Mutating a minibinder against a t-SNARE coiled-coil domain

The starting design was a helical minibinder of 94 residues, lying against the helices of a t-SNARE coiled-coil homology domain-containing protein. All structures and outcomes here are computed predictions, and none has been checked by experiment.

Target sequence: MSEVEKTQLDYFRDVTSQLKEMRHYAQNNTETLSAQWLAFDAGEYKHKEFADQINTLLNEQGKLLDNIDATIQNIDIEINHQEQES

Starting binder: SERITAEELKRIIFRFAGIRSPRDFEAKKIVRLLKKNPVVRRQFEKAAEQIEDPELKRELQRLLDAVEGGADDEELKRLALRLIRALRRAERRQ

Backbone model:
């Protein structure tokens, strides 16, 4: 057999790796939005409406980060259960 | 387990606050960032759990607890200055 099909556990691990990469980008977005928020809220480019809009985006990134973390945890729990059961 | 050094924590603070020069690293920016933004505060709570240096970890946790507890601006400024000093001490220990 010249090609090896991926097991279910291998795919679970691939997805967690991909989610960790997505988490890294979401974390970077959070840092960028935080700096923008501070500049609009009280910084040299003060602008209340833009600060509020950036804060909304920041909150959405926070929700994404939480959901990514929860999903990784759930997949890891299933991987660990299947490995312990064998 | 992942561990965050003092230098890494400083970079995290600089990124979240948009600080490009060490001269702009001020207690009031840390306070405003943590006080006004629950998402940023949660990120620093997660980072604090990973800090190598026990004094630095304790001072960041103390500041975060005070923000959550509604401490006034003068107390928050004092705790932020303690954090900056703890950060400098931890960098010298590296």
């Amino acid at each position: 057999m010249s090609e090896v099909e991926k097991t279910q556990l291998d795919y679970f691990r691939d997805v967690t790796s991909q989610l960790k990469e997505m988490r890294h980008y979401a974390q970077n977005n959070t840092e960028t939005l935080s700096a923008q928020w501070l500049a609009f809220d009280a910084g040299e480019y003060k602008h209340k409406e833009f600060a509020d809009q950036i804060n909304t985006l920041l909150n959405e990134q926070g929700k994404l980060l939480d959901n990514i973390d929860a999903t990784i945890q759930n997949i890891d729990i299933e991987i660990n259960h299947q490995e312990q059961e064998s | 387990s992942e561990r965050i050094t003092a230098e890494e924590l400083k970079r995290i603070i600089f990124r979240f606050a948009g600080i490009r020069s060490p001269r702009d690293f001020e207690a009031k920016k840390i306070v405003r960032l943590l006080k006004k933004n629950p998402v940023v505060r949660r990120q620093f709570e997660k980072a604090a759990e990973q800090i190598e240096d026990p004094e630095l970890k304790r001072e960041l946790q103390r500041l975060l607890d005070a923000v959550e507890g509604g401490a006034d601006d003068e107390e928050l400024k004092r705790l932020a200055l303690r954090l900056i000093r703890a950060l400098r001490r931890a960098e010298r220990r590296q």

From binder helix 1, R15 rested on target E31, and F16 on target T30, E31 and S34. From helix 2, L33 and K36 lay against target W37, while R32 crossed target L38 and A42 and paired with D41. The binder's loop residue N37 met target L58. Along helix 3, V39 sat on target L58, N59 and G62, Q43 hydrogen-bonded to target Q27, and R42 and K46 faced the target's acidic D66 and D69.

The binder bearing F16L/G18L was predicted to stick far less well than the starting sequence. Besides its ring packing, F16 had made backbone hydrogen bonds with target S34 and A35, and G18 had grazed A35 from a loop. Leucine offers less surface than phenylalanine and less backbone freedom than glycine. Either could have hurt, but the variant had no reliable placement to inspect.

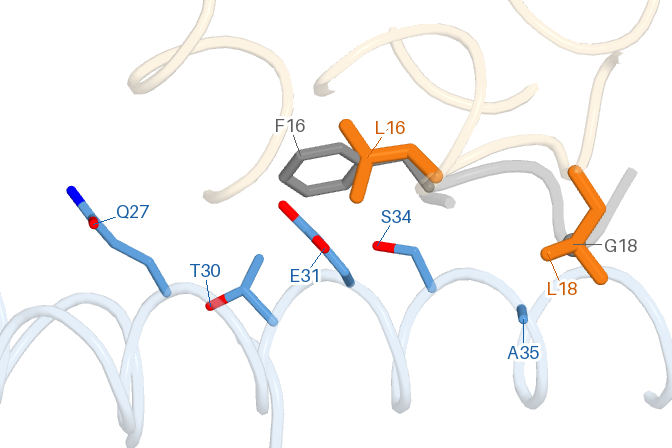
F16L/G18L near target T30, E31, S34 and A35, with old side chains gray, new ones orange and target residues blue. In every panel, a dashed line is a polar contact in that particular model; the text goes by what most predictions agree on, which may be fewer bonds.

For K36F/V39F, predicted affinity fell steeply relative to the parent sequence, still the starting design. Binder K36 had lain on target W37 and V39 against target L58, N59 and G62, and no convincing complex emerged with rings in their place. A glycine lets another helix approach closely, so F39 may have been too bulky, though F36 could also have been responsible.

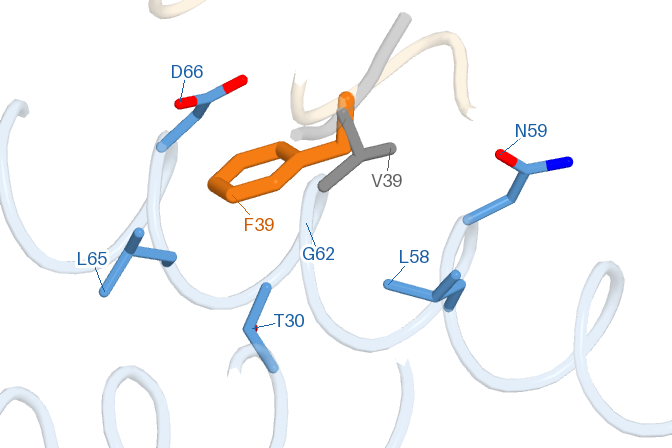
V39F beside target L58, N59 and G62.

If tested, F16Y/G18R/L33R/R42F would be expected to finish far behind the parent. It added a hydroxyl to the binder's F16 ring, filled out the loop glycine, put a charge where L33 had met target W37, and removed the charge that paired R42 with target D66. The binding mode became uncertain, and these liabilities could not be separated.

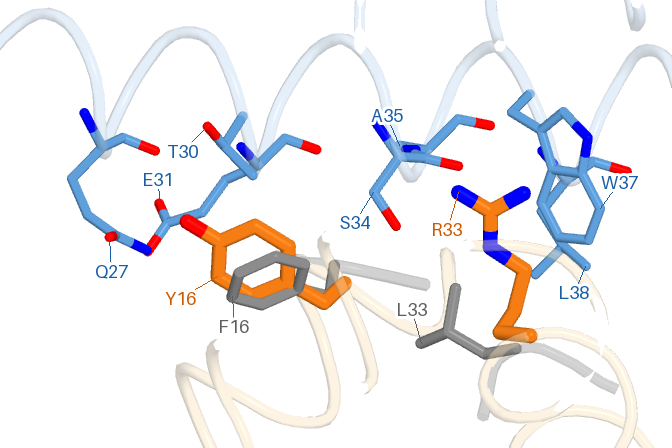
F16Y and L33R laid onto the earlier pose, with target T30, E31, S34, W37 and L38.

R42E/K46R was modelled as probably a neutral change, and the parent was retained. Binder E42 now sat near the like-charged target D66, where arginine had formed a salt bridge. Binder R46 paired with target D69 alone, whereas lysine had reached D66 too. The contacts did not explain why this cost so little; perhaps pairing with D66 contributed less than it appeared to.

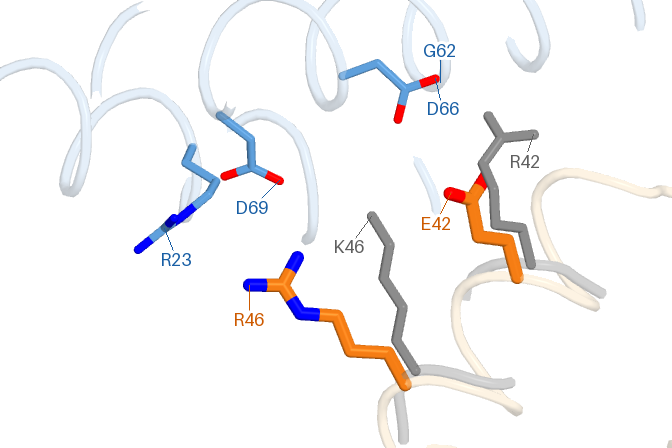
R42E/K46R with target R23, D66 and D69.

The binder carrying V39T/Q50R was predicted to hold the target better, and it became the parent sequence. Threonine has nearly the shape of valine, with a hydroxyl replacing a methyl. Binder T39 stayed against target L58 and added a hydrogen bond to target N59, a plausible source of the gain. Binder position 50 had no persistent contact before or after, but an indirect contribution could not be excluded.

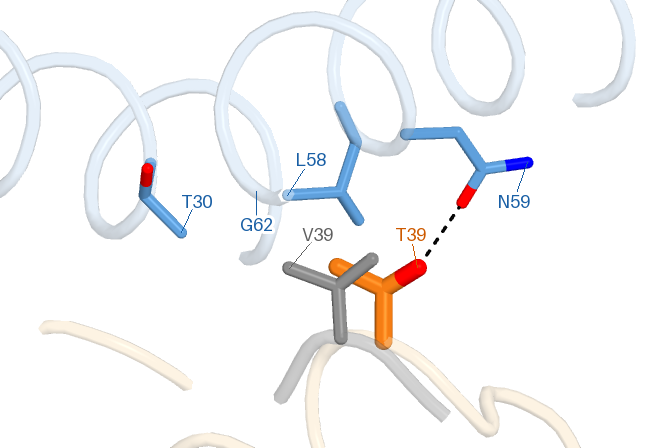
V39T with target T30, L58, N59 and G62.

With R15W/K36I, computed affinity dropped far below that of the new parent. There, binder R15 both rested on and paired with target E31, while K36 lay on target W37 and formed a salt bridge with D41. Long basic side chains supply a greasy stem and a charged tip together. The hydrophobic replacements lacked the tip, which may be why the variant found no dependable position.

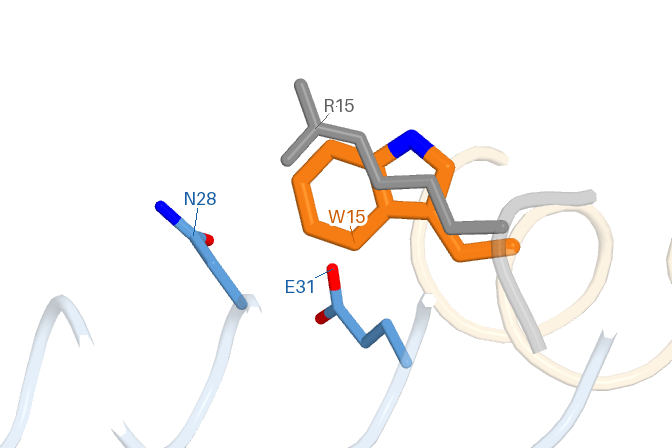
R15W laid onto the earlier pose, near target N28 and E31.

In a test, E2D/R15N/K46R/L87I would be expected to come out ahead of the parent, and all four mutations were carried forward. Binder D2 formed a salt bridge with target R23, where E2 had made no lasting contact. N15 still touched target E31, trading the salt bridge for a hydrogen bond. R46 kept target D69 but gave up D66, and binder position 87 stayed out of contact. The new pairing with R23 may have helped, although no mutation was isolated.

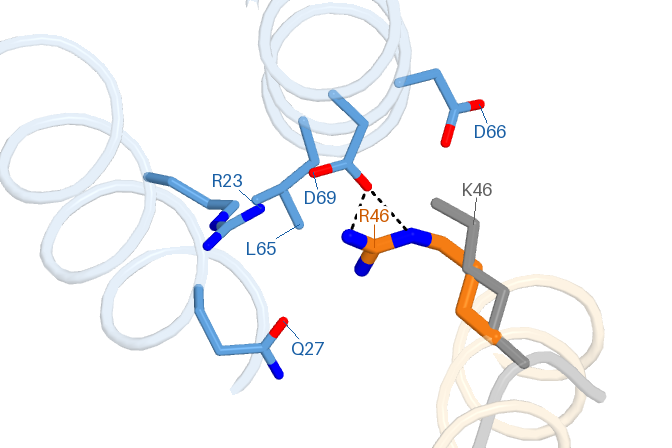
K46R among target R23, Q27, L65, D66 and D69.

L33T/K36Q was modelled as probably a much worse binder. In the parent, binder L33 covered target W37 and L38, and K36 joined it on W37 while pairing with target D41. Threonine is smaller and more polar than leucine, and glutamine cannot form a salt bridge. Helix 2 plausibly lost both packing and charge pairing, though the complex was too uncertain to show it.

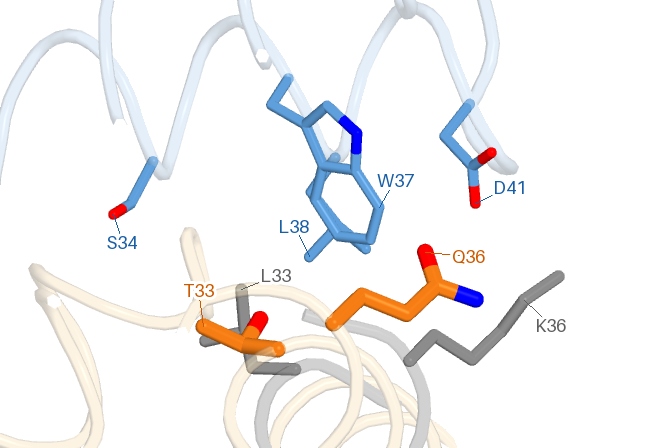
L33T/K36Q facing target S34, W37, L38 and D41.

The binder with F16L/R42N/Q43Y/R46H was predicted to attach far more weakly than the parent. It lost the F16 ring and the arginines that had paired with target D66 and D69. It also put a bulky tyrosine where binder Q43 had only brushed the surface around target Q27 and L65. Without a credible bound structure, the loss could not be assigned to either helix.

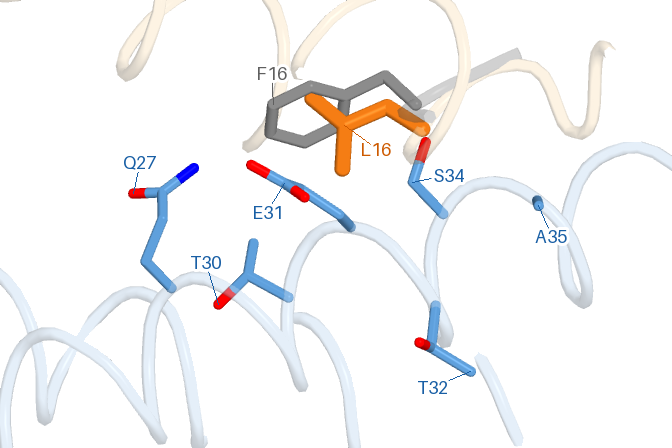
F16L laid onto the earlier pose, beside target T30, E31, S34 and A35.

For L56H/D65A, predicted affinity rose, and this design became the parent sequence. Both positions lay in binder helix 4, and neither made a sustained contact with the target before or after, so their contacts offered no explanation. Alanine suits a helix better than aspartate does, which might have steadied the binder's fold, but that was only a guess.

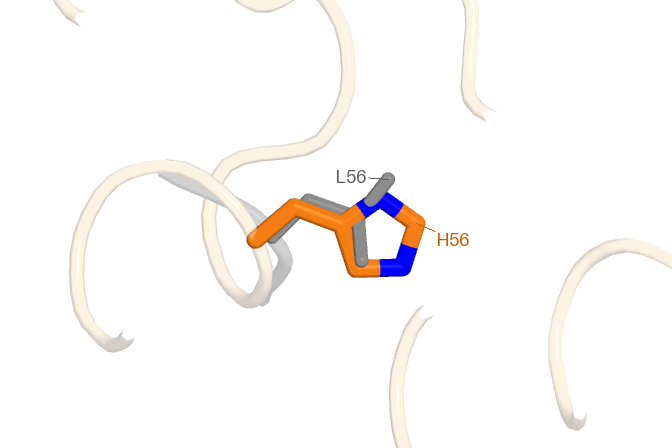
L56H on the binder, with no target residue close enough to draw.

Put to the test, N15H/F16M/L33I/R42E would be expected to trail the parent by a wide margin. It replaced the binder's hydrogen-bonding partner for target E31, exchanged the flat F16 ring for a flexible chain, and altered the branching of the residue on target W37 and L38. No trustworthy arrangement resulted. R42E, opposite target D66, had been tolerated alongside K46R, so suspicion fell more on the other mutations.

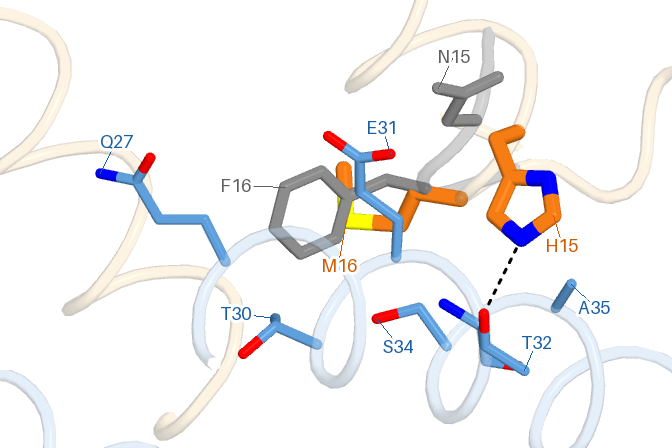
N15H and F16M near target Q27, T30, E31 and S34.

I12M/R32K came out of the calculation as probably a worse binder. Binder M12 skimmed target Q27 and E31 just as isoleucine had. K32 still lay on target L38 and A42 but lost the salt bridge to D41. That was the likelier cause, since lysine is shorter than arginine and lacks its broad guanidinium group, although M12 was not tried separately.

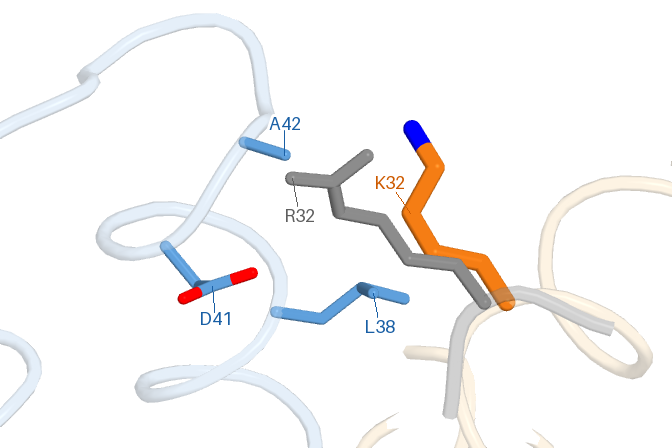
R32K with target L38, D41 and A42.

The binder bearing R32K/K36R/N37H/R42K was predicted to grip far less well than the parent. This time K32 reached target D41, but it left L38 and A42 for W37. Binder R36 stayed on W37 without pairing with D41, H37 kept target W37 and N55 and added L58, and K42 held target D66. Elsewhere, binder D2 let go of target R23, and T39 moved onto target G62, losing its L58 packing and its hydrogen bond to N59. Binder L33 and Q43 picked up target S34 and L65, respectively. Largely conservative mutations had apparently shifted the whole interface.

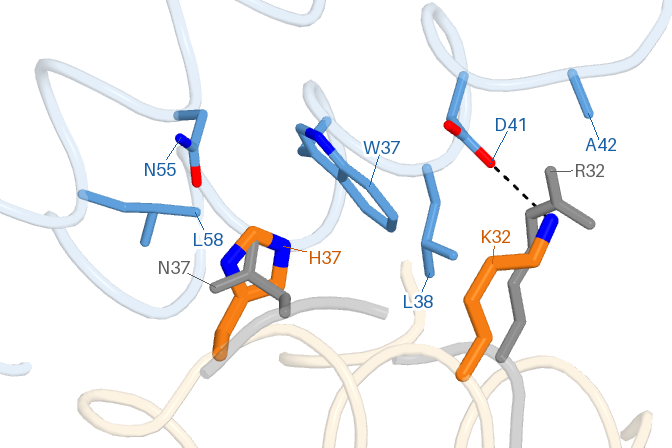
R32K and N37H with target W37, L38, D41, N55 and L58.

For E7R/R23E, modelled affinity fell sharply. These charge reversals lay in the binder's first helix and a loop, and neither site held a contact with the target in either form. Even so, binder K36 lost its salt bridge to target D41, and R46 came off target L65. An indirect effect on the binder's shape or electrostatics was possible, but the contacts did not establish the cause.

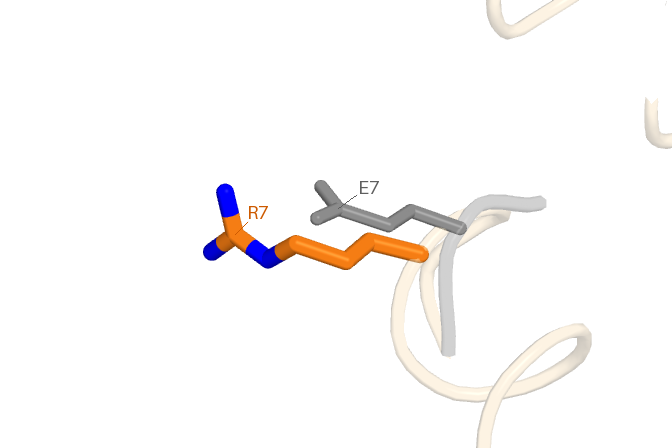
E7R on the binder, with no target residue within drawing range.

If tested, F16L/R32Y/K36Y/T39M would be expected to land far behind the parent. The tyrosines removed the binder's positive charges at target D41, M39 lacked the hydroxyl suited to target N59, and L16 removed the ring from target T30, E31 and S34. With helices 1, 2 and 3 altered together and no clear docking, no single cause stood out.

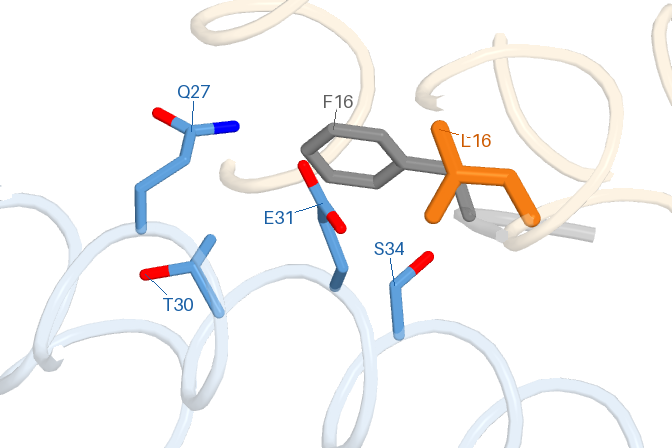
F16L laid onto the earlier pose, with target Q27, T30, E31 and S34.

E8D/K29I/R32K/R62E was modelled as probably a far weaker binder. In the parent, binder K29 and R32 both leaned on target L38, with R32 also engaging A42 and D41, while binder E8 and R62 had no regular target partner. The variant could not be placed reliably. Every design containing R32K had fared worse, which suggested a preference for arginine without isolating it.

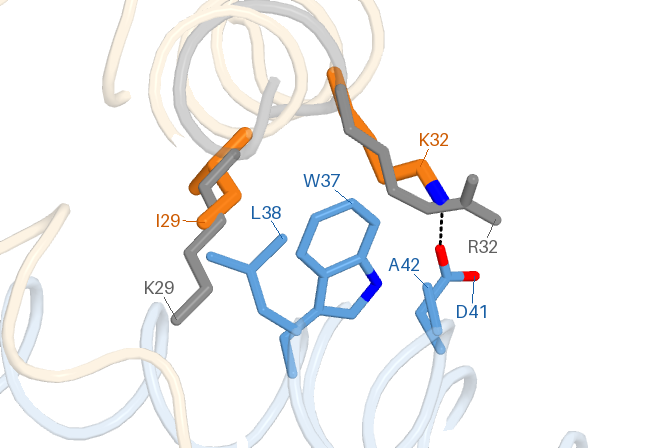
K29I and R32K near target W37, L38, D41 and A42.

The binder carrying A17W/R32N/R42N/R46N was predicted to bind far more poorly than the parent. Short, neutral asparagines replaced the arginines paired with target D41, D66 and D69; binder R46 had also hydrogen-bonded to target Q27 and rested on L65. Tryptophan may have crowded the spot where binder A17 had lightly touched target A35 and L38, but no well-defined complex remained to confirm this.

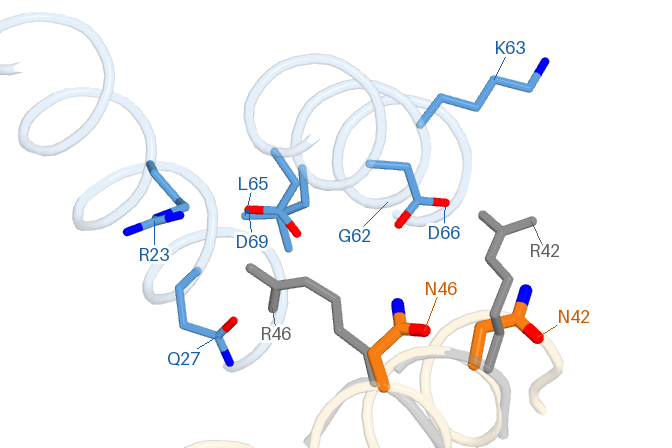
R42N and R46N laid onto the earlier pose, with target Q27, L65, D66 and D69.

The best design overall was therefore E2D/R15N/V39T/K46R/Q50R/L56H/D65A/L87I. It was predicted to bind far better than the starting design, and its interface was modelled with confidence.

Final binder: SDRITAEELKRIIFNFAGIRSPRDFEAKKIVRLLKKNPTVRRQFERAAERIEDPEHKRELQRLLAAVEGGADDEELKRLALRLIRAIRRAERRQ

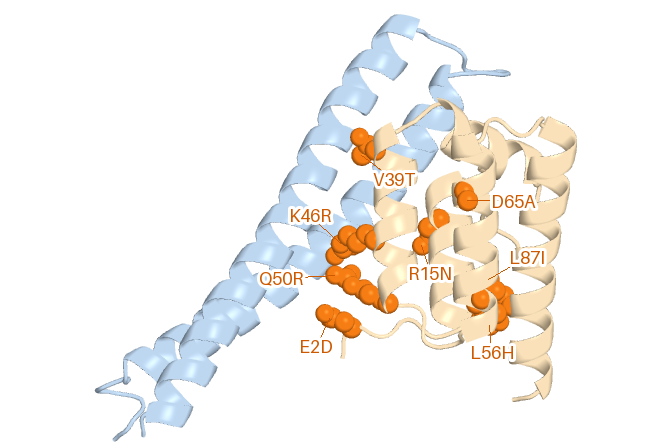
The final complex, with the target pale blue, the binder pale orange and side chains that differ from the start as orange spheres.

Taken together, the predictions favored keeping binder F16 on target T30, E31 and S34, and L33 on target W37 and L38. Around that hydrophobic patch they favored long basic binder residues: K29 on target L38, and R32 and K36 packing with their stems while pairing with target D41. Every design that changed one of these fared worse, though always with other mutations present.

Small polar binder residues suited the neighboring sites, with N15 at target E31, N37 at target N55, T39 at target L58 and N59, and the acidic D2 at target R23. Binder R42, R46 and, in the final model, R50 met target D66 and D69, although the latter two also lay near the like-charged target R23, and the D66 pairing looked dispensable in one design. The predictions argued against bulky hydrophobic replacements for the polar contacts, against treating lysine and arginine as interchangeable around target D41, and against assuming that charge reversals away from the interface were harmless.